An arginine on an exposed strand stands out at this site, offering a positive charge beside a patch of mostly nonpolar residues. It belongs to the target, an RsmD family RNA methyltransferase from Atopobium, and the binder is a 92-residue miniprotein.

Target sequence: MRVVGGRWRGKPLAAPEGREVTRPTTDRVRESMASMVLSACGLDMSGLYVLDGFAGSGALGIEMLSRGAAHATFVDLSHKNVQIIKNNLSGVGAGPNSFAVLRADSFALAHMQAFSAHPFGLVLLDPPYAISCEQVADMVRTLYASAALTPDALILYEHAVKTPGLSLDFAHSLKQKRYGTTQVDLLRVECTDE

Starting binder: MKENLRKVKLIDLPDHGKSLWAALDAEEREVYIYYSSSPDGDPDQLVAIIEANSSDDAEDLYNFLKINFAGSISDPEEIARKKEKLFALIAR

All structures and binding effects described here are inferred by computation, and none is observed experimentally.

The binder's fourth strand lies along the target, with backbone hydrogen bonds from Ile49 to target Arg103 and from Val47 to target Asp105. Its third strand and second helix add contacts around target Met112. Each trial mutates the reference, meaning the best binder so far.

Problem: What happens when Leu20 goes to Phe in the second strand and Glu51 to Leu in the fourth?

Solution: The result is a far poorer predicted binder, with no reliable placement on the target. In the reference, Leu20 rests on target Met112, while Glu51 hydrogen-bonds to target His79 and forms a salt bridge with Arg103. Leucine can make neither polar bond, and phenylalanine may crowd the methionine. Either could be responsible.

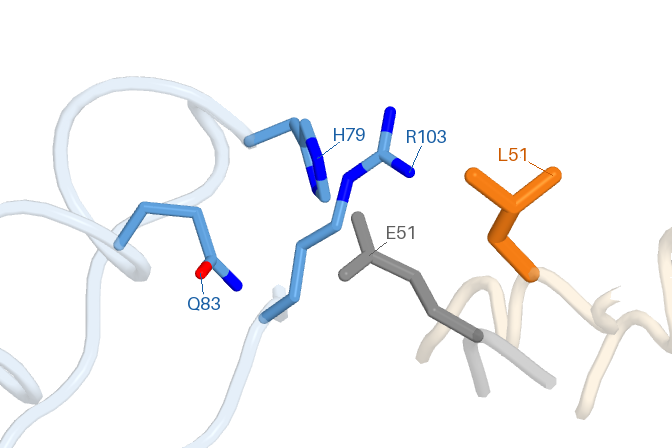
Glu51 to Leu near target His79, Gln83 and Arg103, with the old side chain gray, the new one orange and target residues blue. Each close-up shows one of several predicted models, with close polar atoms joined by dashes; the description keeps to bonds found in a majority of the models.

Problem: How does the binder fare with Val47 to Asn and Glu51 to Arg, both in the fourth strand?

Solution: The predicted loss is large, and the bound arrangement is uncertain. Asparagine puts a polar amide where valine meets target Ala108 and Leu109, and arginine brings a like charge toward target Arg103. Both look unfavorable, but their effects cannot be separated.

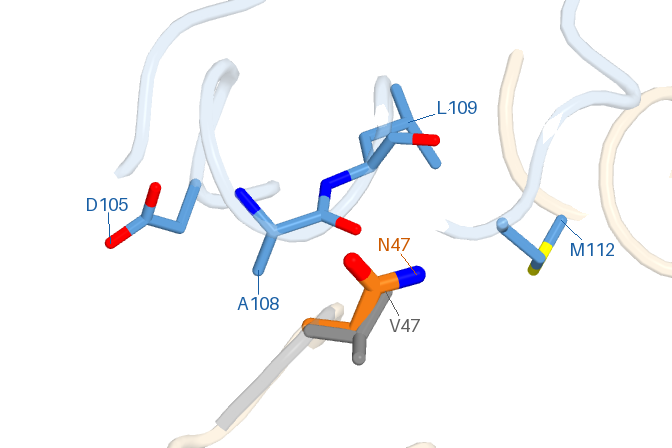
Val47 to Asn, overlaid on the earlier design's pose, with target Asp105, Ala108, Leu109 and Met112.

Problem: What does Gln45 to Ile do in the same strand?

Solution: The variant is inferior by the score. Glutamine lies against target Ala108, which the shorter, branched isoleucine only grazes. Binder Tyr35 also loses its hold on Ala108 and its hydrogen bond to Met112. New bonds to target Gln113 apparently do not compensate, so a more hydrophobic residue need not fit better.

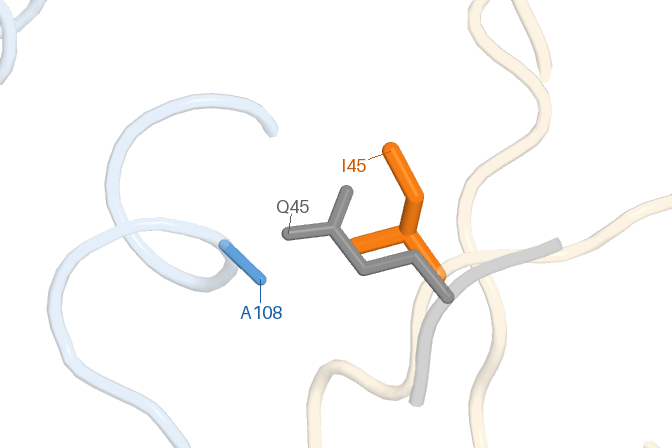
Gln45 to Ile beside target Ala108.

Problem: Does shortening Glu84 to Asp in the second helix matter?

Solution: It gives a poorer predicted binder. Either acid only brushes target Ala114, although binder Phe87 loses contact with target Met112. Aspartate is less suited to helices and may unsettle this one, but the contacts offer little explanation.

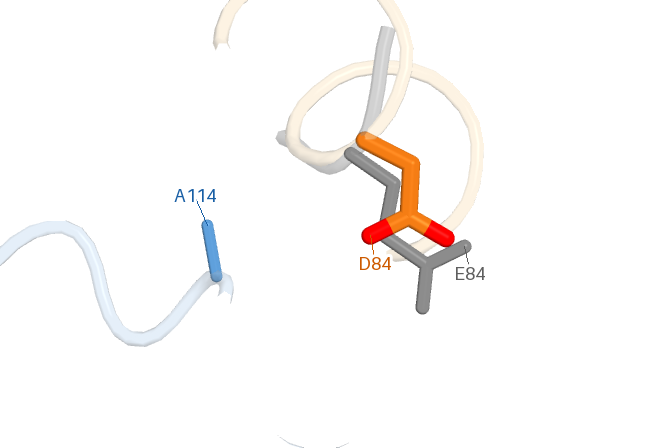
Glu84 to Asp near target Ala114.

Problem: What follows from Gln45 to Arg together with Leu46 to Phe, neighbors in the fourth strand?

Solution: By the score, this pair is far inferior. Arginine keeps the contact with target Ala108, and phenylalanine presses against target Leu77, Ala104 and Asp105, where leucine has little contact. The added bulk might strain the strand pairing, though the contacts alone do not account for the loss.

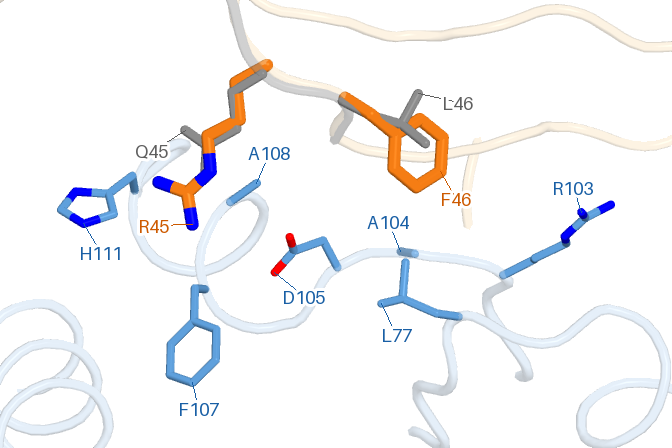
Leu46 to Phe and Gln45 to Arg, with target Leu77, Arg103, Ala104, Asp105, Phe107, Ala108 and His111.

Problem: What is the effect of Phe87 to Leu in the second helix?

Solution: This is a predicted gain, and the variant becomes the reference. Phenylalanine touches target Leu102, Leu109, Met112, Ala114 and Phe115, whereas leucine keeps only Ala114 and Phe115. Binder Ile90 also leaves Met112. Lost contacts hardly explain a gain, but a smaller nonpolar side chain may let the helix settle more comfortably.

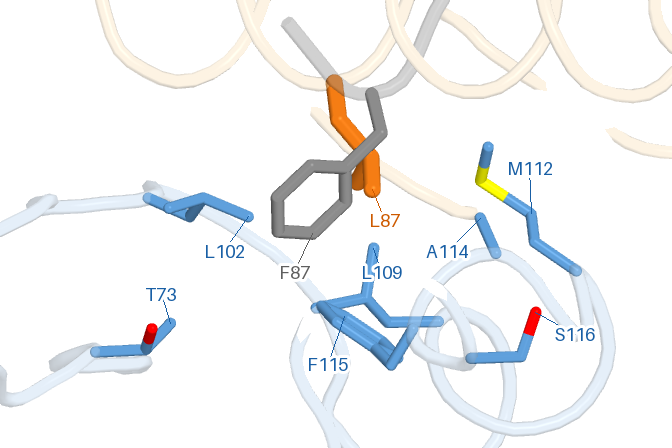
Phe87 to Leu among target Thr73, Leu102, Leu109, Met112, Ala114, Phe115 and Ser116.

Problem: How does Ala48 to Met turn out in the fourth strand?

Solution: A large predicted loss follows. Methionine still meets target Ala104, but binder Ile90 and Ala91 lose target Leu102, and binder Leu20 loses Met112. Position 48 lies between the two residues that pair with the target backbone, so a long side chain here may lever other parts of the binder away.

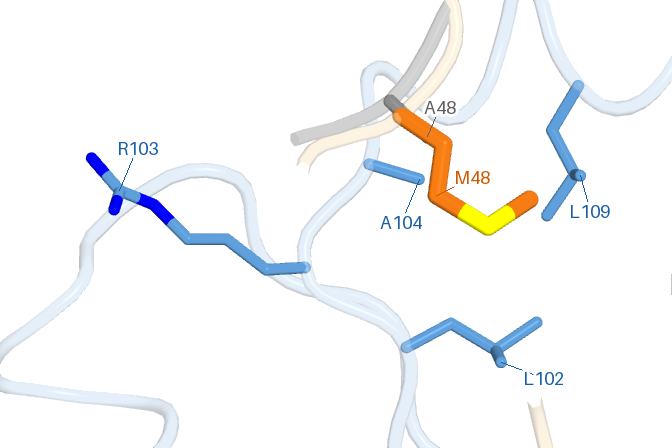
Ala48 to Met, with target Leu102, Arg103, Ala104 and Leu109.

Problem: What about His16 to Gln in a loop, combined with Glu51 to Asp?

Solution: Together they make a better predicted binder, and both mutations join Leu87 in the reference. Histidine only skims target Gln113, while glutamine donates a hydrogen bond to the backbone of target His111. The shorter aspartate gives up the hydrogen bond to target His79 but still touches it and keeps the salt bridge to Arg103. Neither mutation can be credited alone.

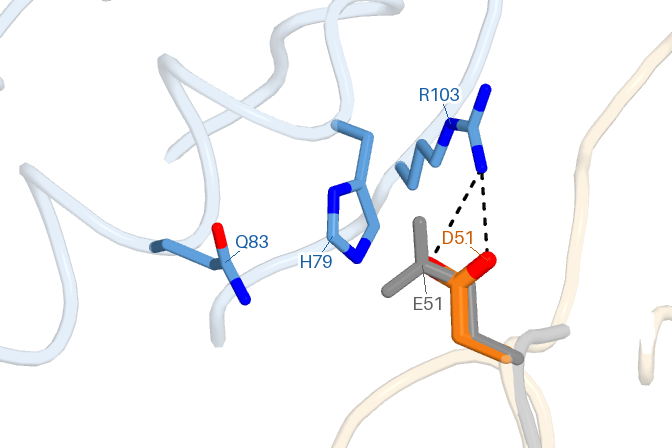
Glu51 to Asp near target His79, Gln83 and Arg103.

Problem: What comes of Leu65 to Ile in the first helix with Lys83 to Glu in the second?

Solution: Predicted binding is about level, so the reference stays. Position 65 has no lasting target contact with either residue. Binder Lys83 hydrogen-bonds to the backbone of target Met112, whereas glutamate bonds to that of Gln113 and Ala114. Binder Ala80 and Glu84 gain contacts as Gln16, Leu20 and Tyr35 lose some, which suggests an even trade.

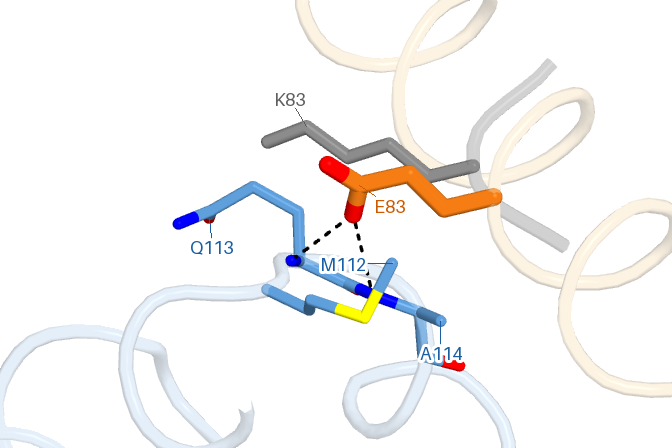
Lys83 to Glu beside target Met112, Gln113 and Ala114.

Problem: How does a binder loop respond to Asp40 to Pro?

Solution: The score is essentially unchanged. Neither residue makes steady contact with the target, and the loop seems to accept proline's rigid ring. The mutation is not retained.

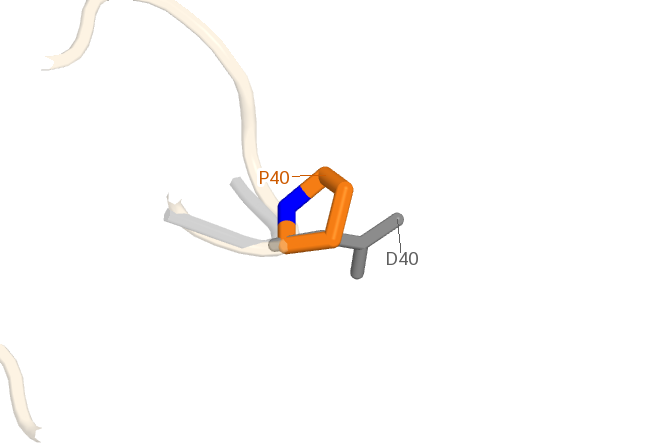
Asp40 to Pro, with no target residue close enough to be drawn.

Problem: Where does Val47 to Leu lead when paired with Lys83 to Glu?

Solution: There is no clear predicted gain or loss. Leucine preserves the backbone bond to target Asp105 and the nonpolar contacts with Ala108, Leu109 and Met112. Glutamate again bonds to the backbone of target Gln113 and Ala114. Binder Leu20 and Tyr35 loosen their hold on Met112, and Ala91 leaves target Leu102, apparently at little net cost.

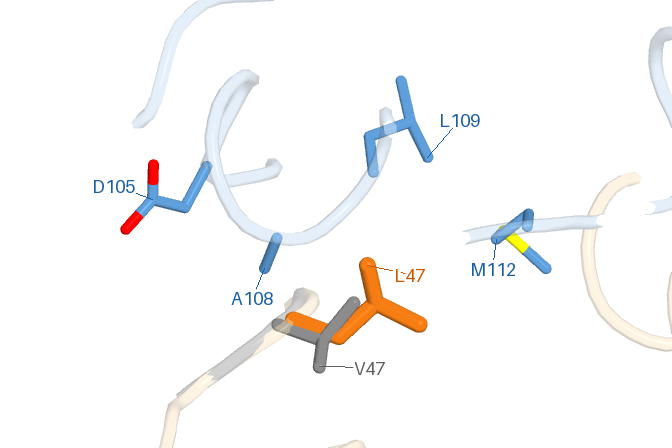
Val47 to Leu, with target Asp105, Ala108, Leu109 and Met112.

Problem: What does Ala48 to Gly do to the fourth strand's fit?

Solution: It produces a poorer predicted binder. Alanine's methyl group sits against target Ala104, while glycine scarcely reaches Ala104 or Arg103 and makes the strand more flexible. Taken with methionine, this suggests room for a small side chain and a cost for having none.

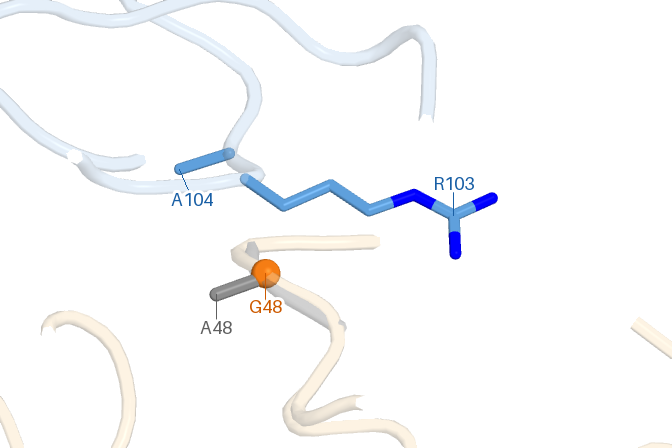
Ala48 to Gly near target Arg103 and Ala104.

Problem: How do Tyr35 to Phe in the third strand and Val47 to Leu perform together?

Solution: They match the reference by the score, more or less. Without its hydroxyl, binder residue 35 loses hydrogen bonds to the backbone of target Ala108, His111 and Met112, but its ring lies against all three. Leu47 keeps the bond to target Asp105 and touches Ala108 and Met112, though no longer Leu109. Nonpolar contact may cover for the missing bonds.

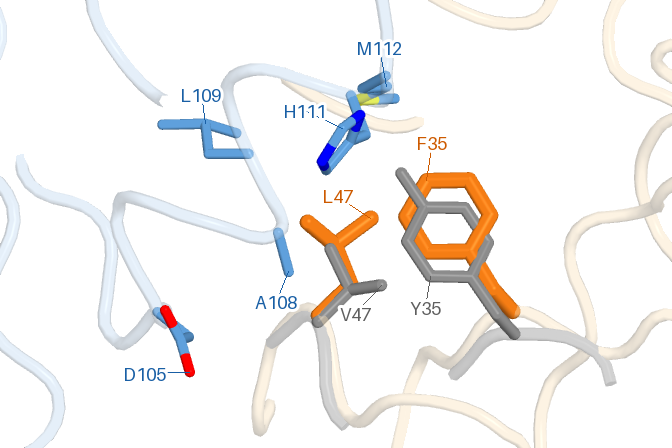
Val47 to Leu and Tyr35 to Phe, with target Asp105, Ala108, Leu109, His111 and Met112.

Problem: What does Tyr35 to Phe do alone?

Solution: The variant is a comparable predicted binder. The same hydrogen bonds disappear, the ring adds target Met112 to its contacts, and binder Lys83 gains a bond to the backbone of target Gln113. The hydroxyl therefore seems dispensable, perhaps because burying it costs about as much as its bonds return.

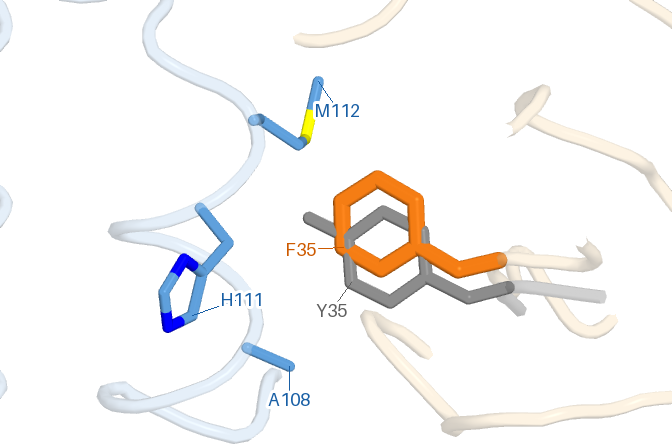
Tyr35 to Phe against target Ala108, His111 and Met112.

Problem: And if Tyr35 to Phe is combined with Lys83 to Glu?

Solution: Predicted binding holds roughly steady. The ring stays on target Ala108 and His111, while glutamate bonds to the backbone of target Gln113 and Ala114. Binder Glu84 gains Ala114, but Leu20 and Val47 lose Met112, and Ala91 loses target Leu102. These shifts seem to balance, and neither mutation is kept.

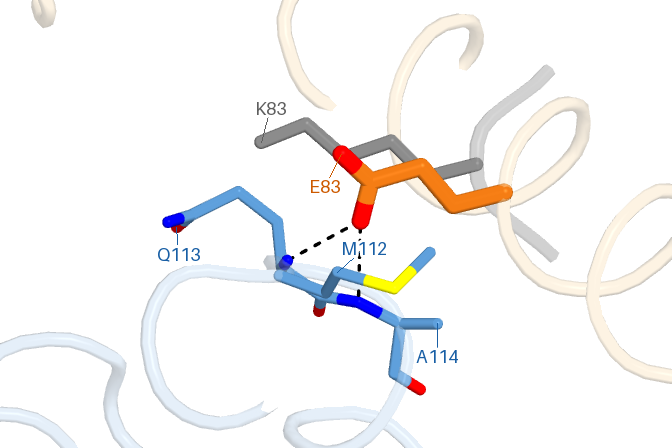
Lys83 to Glu, with target Met112, Gln113 and Ala114.

Problem: What is the result of Asp51 to Met in the fourth strand?

Solution: The mutation brings a predicted loss. Methionine touches target His79 and Arg103, but it cannot form aspartate's salt bridge. This single change suggests that the negative charge matters, in keeping with the paired trials that put leucine or arginine here.

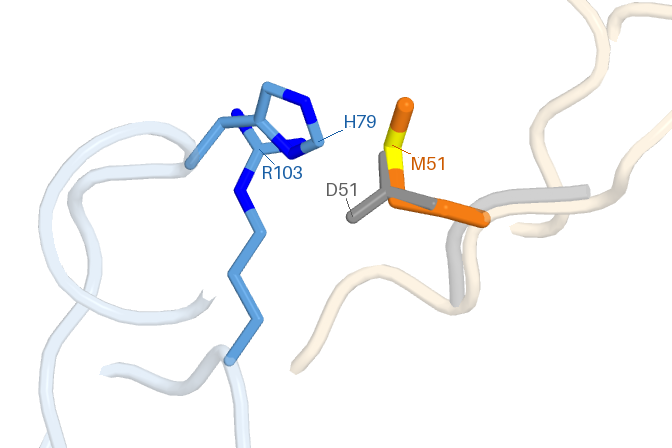
Asp51 to Met beside target His79 and Arg103.

Problem: How does Lys83 to Glu behave by itself?

Solution: It is neither clearly superior nor inferior by the score. The hydrogen bonding moves from the backbone of target Met112 to that of Gln113 and Ala114, and binder Glu84 gains Ala114. Meanwhile Leu20 loses Met112, Tyr35 loses its bond to it, and Val47 loses target Leu109. A backbone offers both carbonyl acceptors and amide donors, which may be why either charge finds a partner.

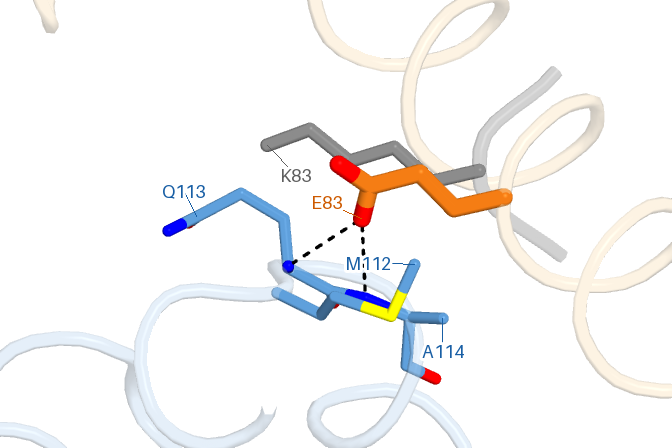
Lys83 to Glu alone, near target Met112, Gln113 and Ala114.

The best design overall carries His16 to Gln, Glu51 to Asp and Phe87 to Leu. It is a better predicted binder than the start, and its interface is modelled with confidence.

Final binder: MKENLRKVKLIDLPDQGKSLWAALDAEEREVYIYYSSSPDGDPDQLVAIIDANSSDDAEDLYNFLKINFAGSISDPEEIARKKEKLLALIAR

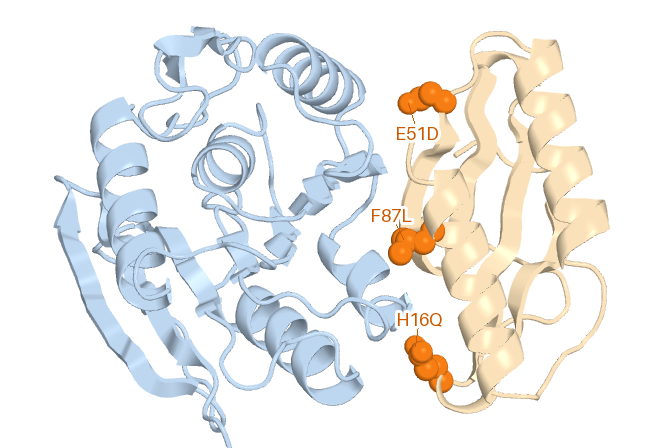
The whole final complex, with the target pale blue, the binder pale orange and side chains that differ from the start as orange spheres.

What does this target want? The predictions favor a strand that pairs with its backbone at Arg103 and Asp105, through binder positions 49 and 47. Position 47 suits valine or leucine, and position 48 prefers alanine to methionine or glycine. An acid at position 51 is favored against target Arg103, which binder Glu30 also engages.

Around target Leu102, Met112 and Phe115, the modelled interface relies on nonpolar side chains at binder positions 20, 86, 87, 90 and 91, with leucine preferred to phenylalanine at 87. Position 35 accepts tyrosine or phenylalanine, and position 83 lysine or glutamate. Glutamine at 16 reaches the backbone of target His111, though its separate value is untested.

The predictions argue against removing the charge at binder position 51, shortening Glu84, replacing Gln45 with isoleucine, or combining Arg45 with Phe46. Throughout, they favor side chains that fit the available space over those that simply touch more of the target.